# Mutating a minibinder against a DUF2877 protein

A leucine sits between a glycine and a threonine in one of the target's loops, a large, greasy side chain with small neighbours. That target is a DUF2877 domain-containing protein from Actinomycetes, and its prospective partner is a 91-residue minibinder.

Target sequence: MDVSVPPLPDTAGSVAAQAIPPAAVTELVGPVPARLGTGDVVRVVGRGDGLTPLGDDIVCGWLAVHRAAGVDTPEIDAAVRSCLDRTTLLSATLLDCAIHGEVIAEFAAYVASLGSVAEPARAAALAAVGHTSGGGMLYGARLALTALQGVAA

Starting binder: MTAEEAIEILEYLLEDGKGKFVVKVSDDEVSGGFNFESKDALPVLKQMLKFAEVLKKNSDEFTKDIRNILKYIISALELLIERKKKLKRER

Every structure and binding outcome here comes from computation, not measurement. Each candidate is built from and compared with the best design so far, called the template. The first template is the starting binder, which has no reliable placement on the target.

## Ile73Val/Leu79Lys

Following Ile73Val/Leu79Lys, the target is predicted to be bound worse than by the template. The mutations shorten one hydrophobic side chain in the binder's third helix and make another charged. Neither design docks convincingly, so contacts cannot explain the decline.

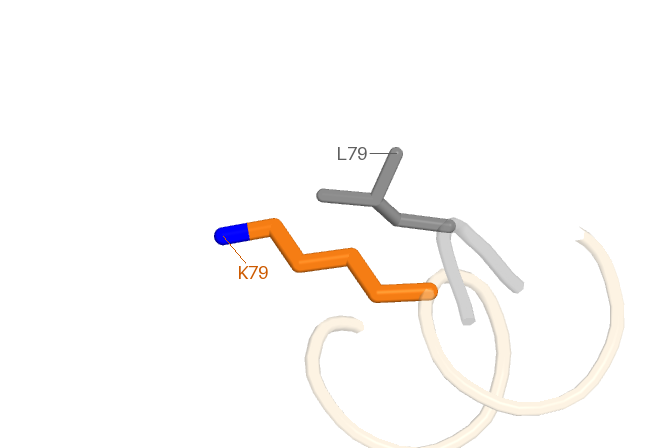
Leu79Lys, with the old binder laid onto the new pose, the old side chain gray and the new one orange; target residues, otherwise blue, are too distant to appear. Only one of the repeated predictions is pictured each time, with dashes for its possible hydrogen bonds; the description keeps to bonds found in a majority of the models.

## Leu80Asn/Lys86Glu

The Leu80Asn/Lys86Glu variant is predicted to show weaker binding than the template. In the third helix, a leucine turns polar and a positive charge turns negative. There is still no dependable interface to interpret.

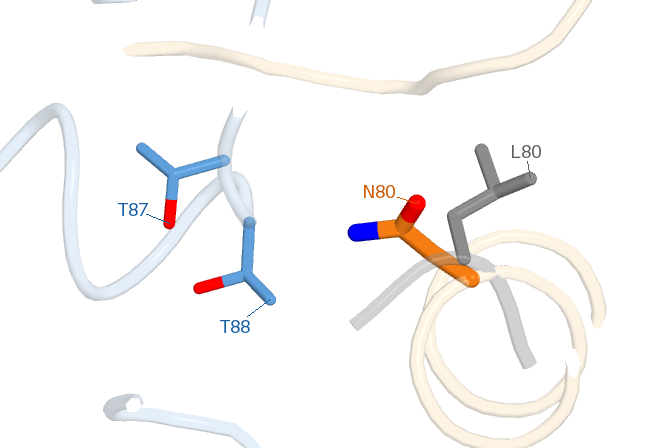
Leu80Asn near target Thr87 and Thr88, with the old binder laid onto the new pose.

## Glu11Ala

Adding Glu11Ala should make predicted binding far tighter. The binder now takes a defined position, with Ala11 in its first helix resting against target Leu51, the loop leucine. A methyl group plausibly suits that greasy neighbour better than a long, charged glutamate, which is costly to take out of water. This candidate becomes the template.

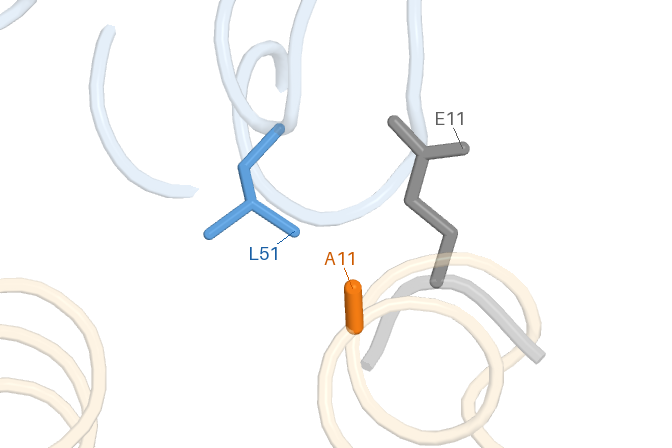
Glu11Ala beside target Leu51, with the old binder laid onto the new pose.

## Leu80Asn

Carrying Leu80Asn, the binder forms a far weaker modelled interaction than the template does. Binder Leu80 lies against Thr93 in a target helix, and with asparagine the docking becomes uncertain. The two side chains are similar in size, which suggests that hydrophobic character matters here.

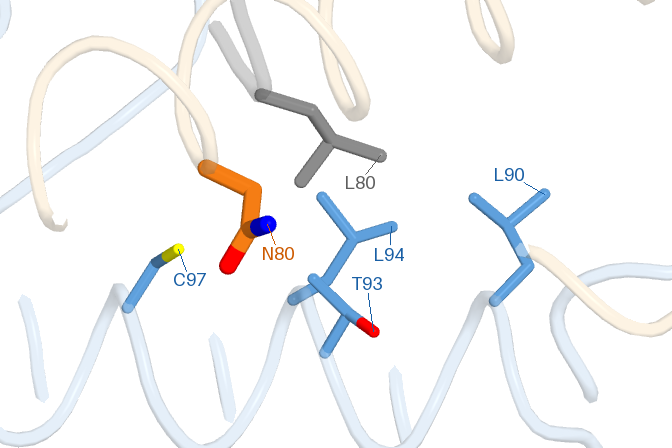
Leu80Asn with target Leu90, Thr93, Leu94 and Cys97.

## Tyr72Phe/Lys86Arg

Tyr72Phe/Lys86Arg is predicted to benefit binding relative to the template. In the third helix, Tyr72 nestles among target Leu51, Thr52, Leu94, Val129, Gly130, Ser133 and Met137. Phenylalanine keeps most of this packing, giving up Met137 and a hydrogen bond to Thr52. Further along, Arg86 preserves lysine's salt bridge to target Glu102 and also leans against that residue.

Elsewhere, binder Phe36 gains target Leu89 and Leu90, and binder Glu15 adds a backbone hydrogen bond to Leu89. Binder Leu14, Ile73 and Arg83 lose their packing with target Leu90, Leu51 and Asp96, respectively. A plain ring may suit the largely nonpolar pocket, and arginine may cover the glutamate better, but the effects cannot be separated. Both mutations join the template.

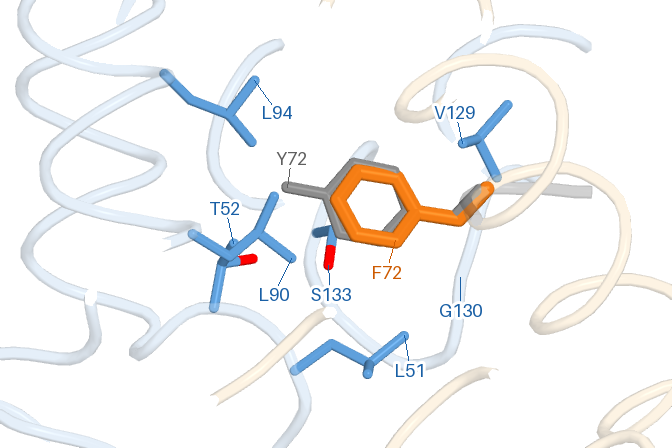
Tyr72Phe among target Leu51, Thr52, Leu90, Leu94, Val129, Gly130 and Ser133.

## Leu14Trp/Leu80Thr

With Leu14Trp/Leu80Thr, the binder is expected to hold the target far less firmly. In the template, Leu14 of the first helix grazes target Leu90, while Leu80 meets target Thr93. The candidate has no clear placement. Another polar residue at position 80 is a reasonable suspect, though the bulky tryptophan may contribute.

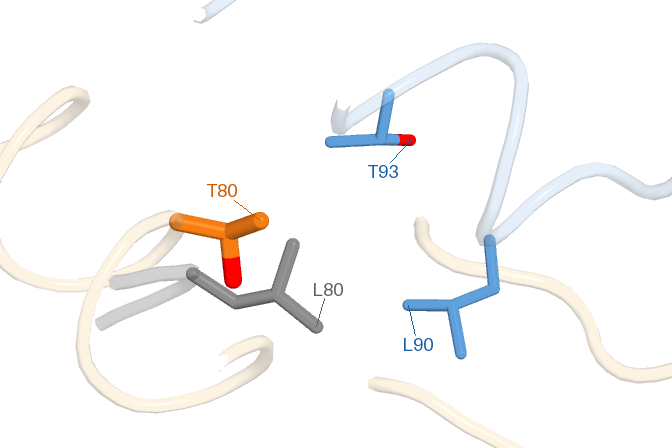
Leu80Thr with target Leu90 and Thr93.

## Phe36Met/Glu82Asp

Following Phe36Met/Glu82Asp, computed binding is far worse than the template's. Phe36, in a binder loop, covers target Leu89, Leu90 and Thr93, and Glu82 in the third helix reaches target Met1 and Val3. Swapping the ring for a flexible chain and shortening the acid leaves no trustworthy pose, and either change could be responsible.

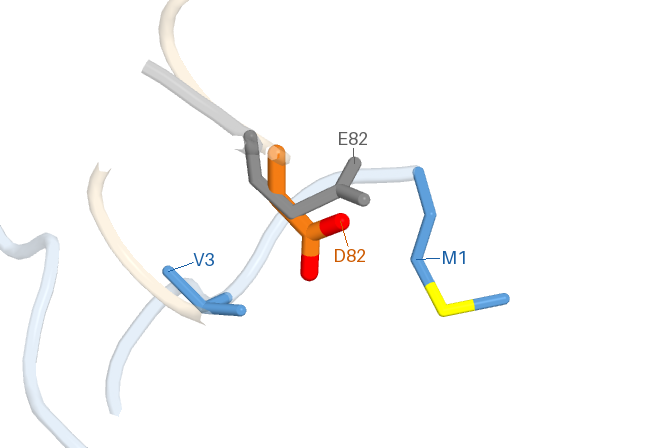
Glu82Asp with target Met1 and Val3.

## Glu82Ala

The Glu82Ala variant is expected to show weaker binding than the template. Alanine only brushes target Met1 and Val3, suggesting that glutamate's length supplies useful packing. Binder Phe36 also loses target Leu89 and Leu90, and gains such as a salt bridge from binder Arg83 to target Glu102 apparently do not compensate.

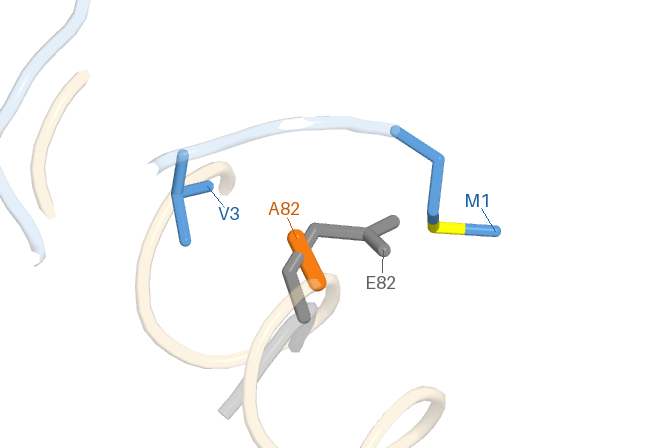
Glu82Ala with target Met1 and Val3.

## Glu15Lys/Phe36Leu

Adding Glu15Lys/Phe36Leu should make modelled binding far weaker. Glu15, in the binder's first helix, rests on target Thr88 and makes backbone-to-backbone hydrogen bonds with target Leu89 and Leu90, the same leucines that binder Phe36 covers. With the charge reversed and the ring gone, the binder finds no settled position.

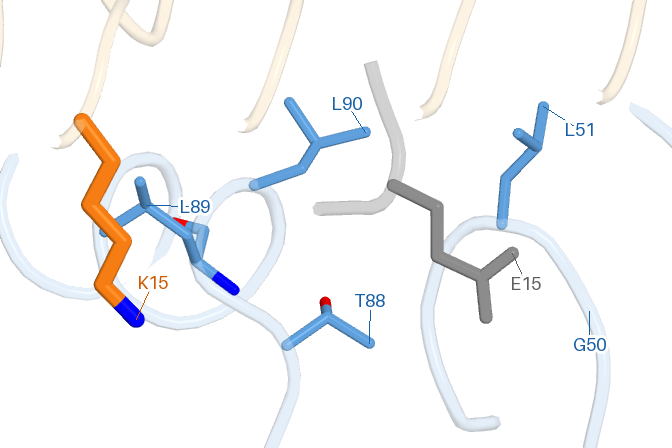
Glu15Lys near target Gly50, Leu51, Thr88, Leu89 and Leu90, with the variant laid onto the template's pose.

## Glu29Ile

Carrying Glu29Ile, the binder forms an interaction predicted to be much weaker than the template's. Glu29, in its second strand, has no lasting contact with the target. Isoleucine finds target Leu89, but binder Ala11 leaves target Leu51, and binder Glu15 loses its hold on target Thr88 and Leu89. The new hydrophobic contact may favor a poorer arrangement overall.

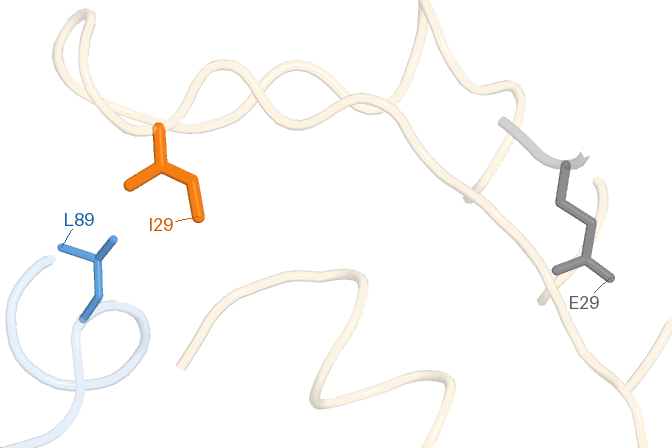
Glu29Ile beside target Leu89, with the old binder laid onto the new pose.

## Glu15Lys

Glu15Lys alone is predicted to be highly detrimental relative to the template. Lysine merely skims target Leu89, without glutamate's packing and backbone hydrogen bonds, and binder Phe36 slips off target Leu89 and Leu90. Lysine has the same backbone atoms, so the side chain probably influences how this region seats. This mutation could by itself account for the decline with Glu15Lys/Phe36Leu.

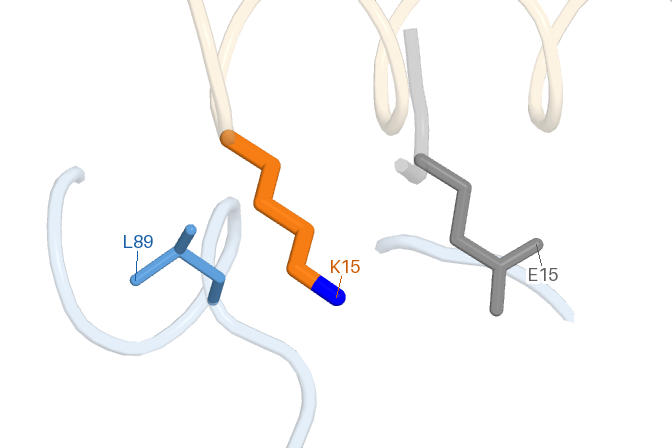
Glu15Lys beside target Leu89, with the old binder laid onto the new pose.

## Leu13Tyr

With Leu13Tyr, the modelled binder holds the target much less firmly. Neither residue at this first-helix position consistently touches the target, yet nearby Ala11 and Glu15 lose contacts with target Leu51, Thr88 and Leu89. The larger ring may disturb how the helix sits within the binder.

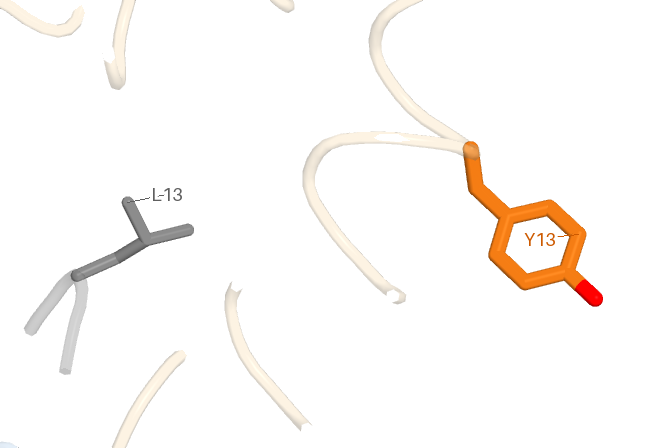
Leu13Tyr, with the old binder laid onto the new pose and no target residue near enough to draw.

## Asn68Lys

Following Asn68Lys, the target is expected to be bound far worse than by the template. Asn68, in the third helix, fits against target Ala128 and Gly130, hydrogen bonding to the backbone of Ala128 while its own backbone pairs with that of Gly130. Lysine leaves the docking unresolved, probably because a long, charged chain cannot reproduce a short amide's close fit.

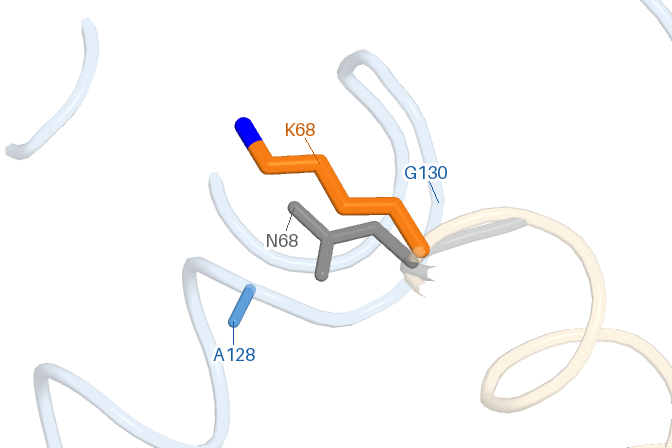
Asn68Lys with target Ala128 and Gly130.

## Phe36Leu/Ile69Glu

The Phe36Leu/Ile69Glu variant is predicted to show stronger binding than the template. Binder Leu36 keeps target Leu89 and Thr93 but releases Leu90. In the third helix, Ile69 only grazes target Leu51, Gly130 and His131, and glutamate stays just as peripheral, without His131. Binder Glu15 gains packing against target Leu51 and drops its backbone hydrogen bond to Leu89.

Leucine preserves the loop's hydrophobic character, and glutamate may suit a water-exposed rim, but the contacts do not clearly explain the gain or assign it to either mutation. Both enter the template.

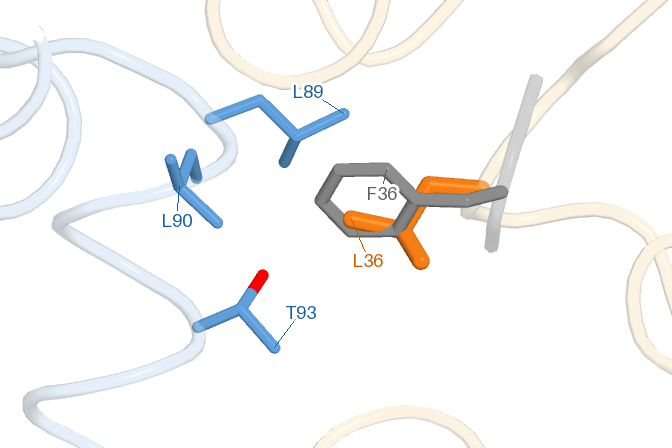
Phe36Leu with target Leu89, Leu90 and Thr93.

## Glu37Asn

Adding Glu37Asn should make computed binding far weaker. Glu37 lies against target Leu89 from the same binder loop as Leu36, and with asparagine there is no reliable complex. The replacement is both shorter and uncharged, so either reach or charge could matter.

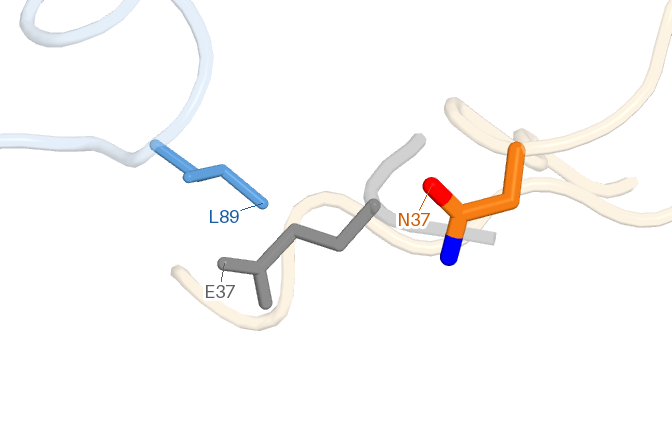
Glu37Asn beside target Leu89, with the variant laid onto the template's pose.

## Thr2Ser/Ala11Ile

Carrying Thr2Ser/Ala11Ile, the binder forms a much weaker predicted interaction than the template does. Position 2, in its opening loop, makes no stable target contact either way. Ile11, though larger than alanine, hardly reaches target Leu51. Binder Leu14 picks up target Leu51 and Leu90, while binder Leu36 loses target Thr93 and binder Phe72 loses Leu90. The branched side chain may shift the helix, although its effect is not isolated.

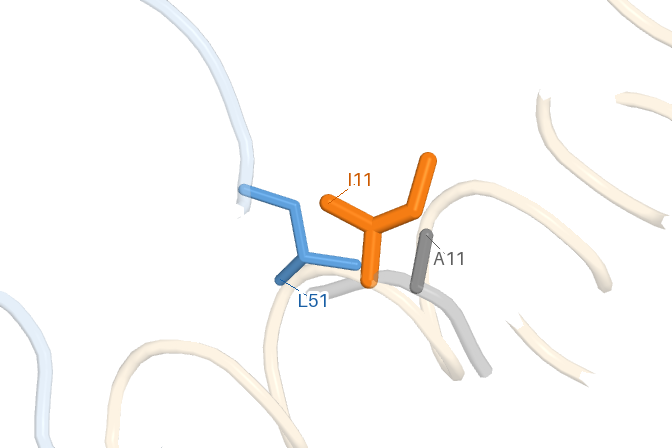
Ala11Ile beside target Leu51.

## Leu10Ala

Leu10Ala is expected to be strongly detrimental relative to the template. Neither side chain steadily engages the target, but binder Ala11 and Glu15 both lose target Leu51, and Glu15 also loses Thr88. Binder Glu69 settles against target Gly130 without making up the difference. Leu10 may support the first helix from within the binder.

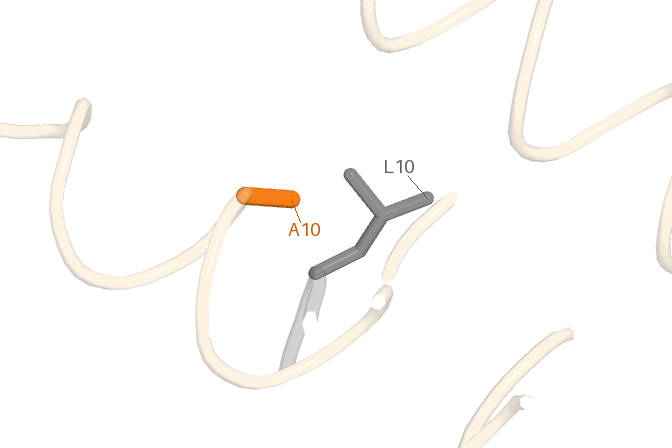
Leu10Ala, with no target residue near enough to draw.

## The resulting design

The best design is Glu11Ala/Phe36Leu/Ile69Glu/Tyr72Phe/Lys86Arg. It has a confidently modelled interface and is predicted to bind far better than the start.

Final sequence: MTAEEAIEILAYLLEDGKGKFVVKVSDDEVSGGFNLESKDALPVLKQMLKFAEVLKKNSDEFTKDIRNELKFIISALELLIERKKRLKRER

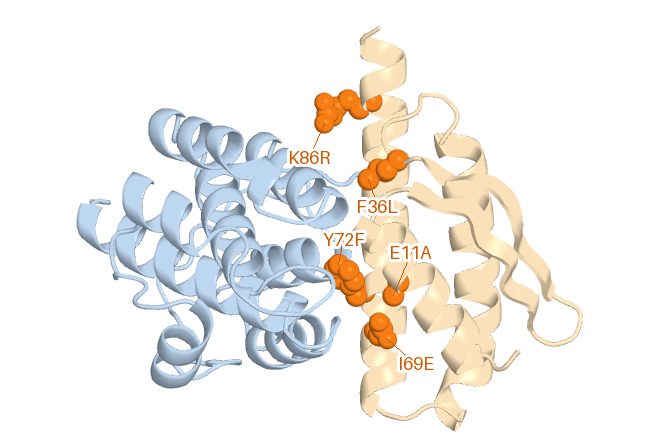
The whole final complex, with the target pale blue, the binder pale orange and side chains that differ from the start as orange spheres.

## What this target wants from a binder

The predictions favor a hydrophobic face on the binder's third helix. Phe72 fills the pocket around target Leu51, Leu90, Leu94 and Val129, Leu79 meets target Val3, Leu94, Cys97 and Val103, and Leu80 covers target Thr93.

Polar binder residues flank that face. Asn68 offers a short amide to the backbone of target Ala128, and Ser75 hydrogen bonds to target Glu106. Arg83 and Arg86 pair with target Asp96 and Glu102, respectively, while the long side chains of Glu78 and Glu82 reach the target's N-terminus.

Beyond that helix, the predictions favor a small alanine at binder position 11 against target Leu51, glutamates at 15 and 37 beside target Thr88 and Leu89, and a hydrophobic residue at 36, where leucine accompanied by Glu69 does best.

They disfavor a polar residue at binder position 80, lysine at 15 or 68, shorter side chains at 37 or 82, and isoleucine at 29. They also favor keeping the binder's Leu10 and Leu13, which appear to support the interface without being part of it.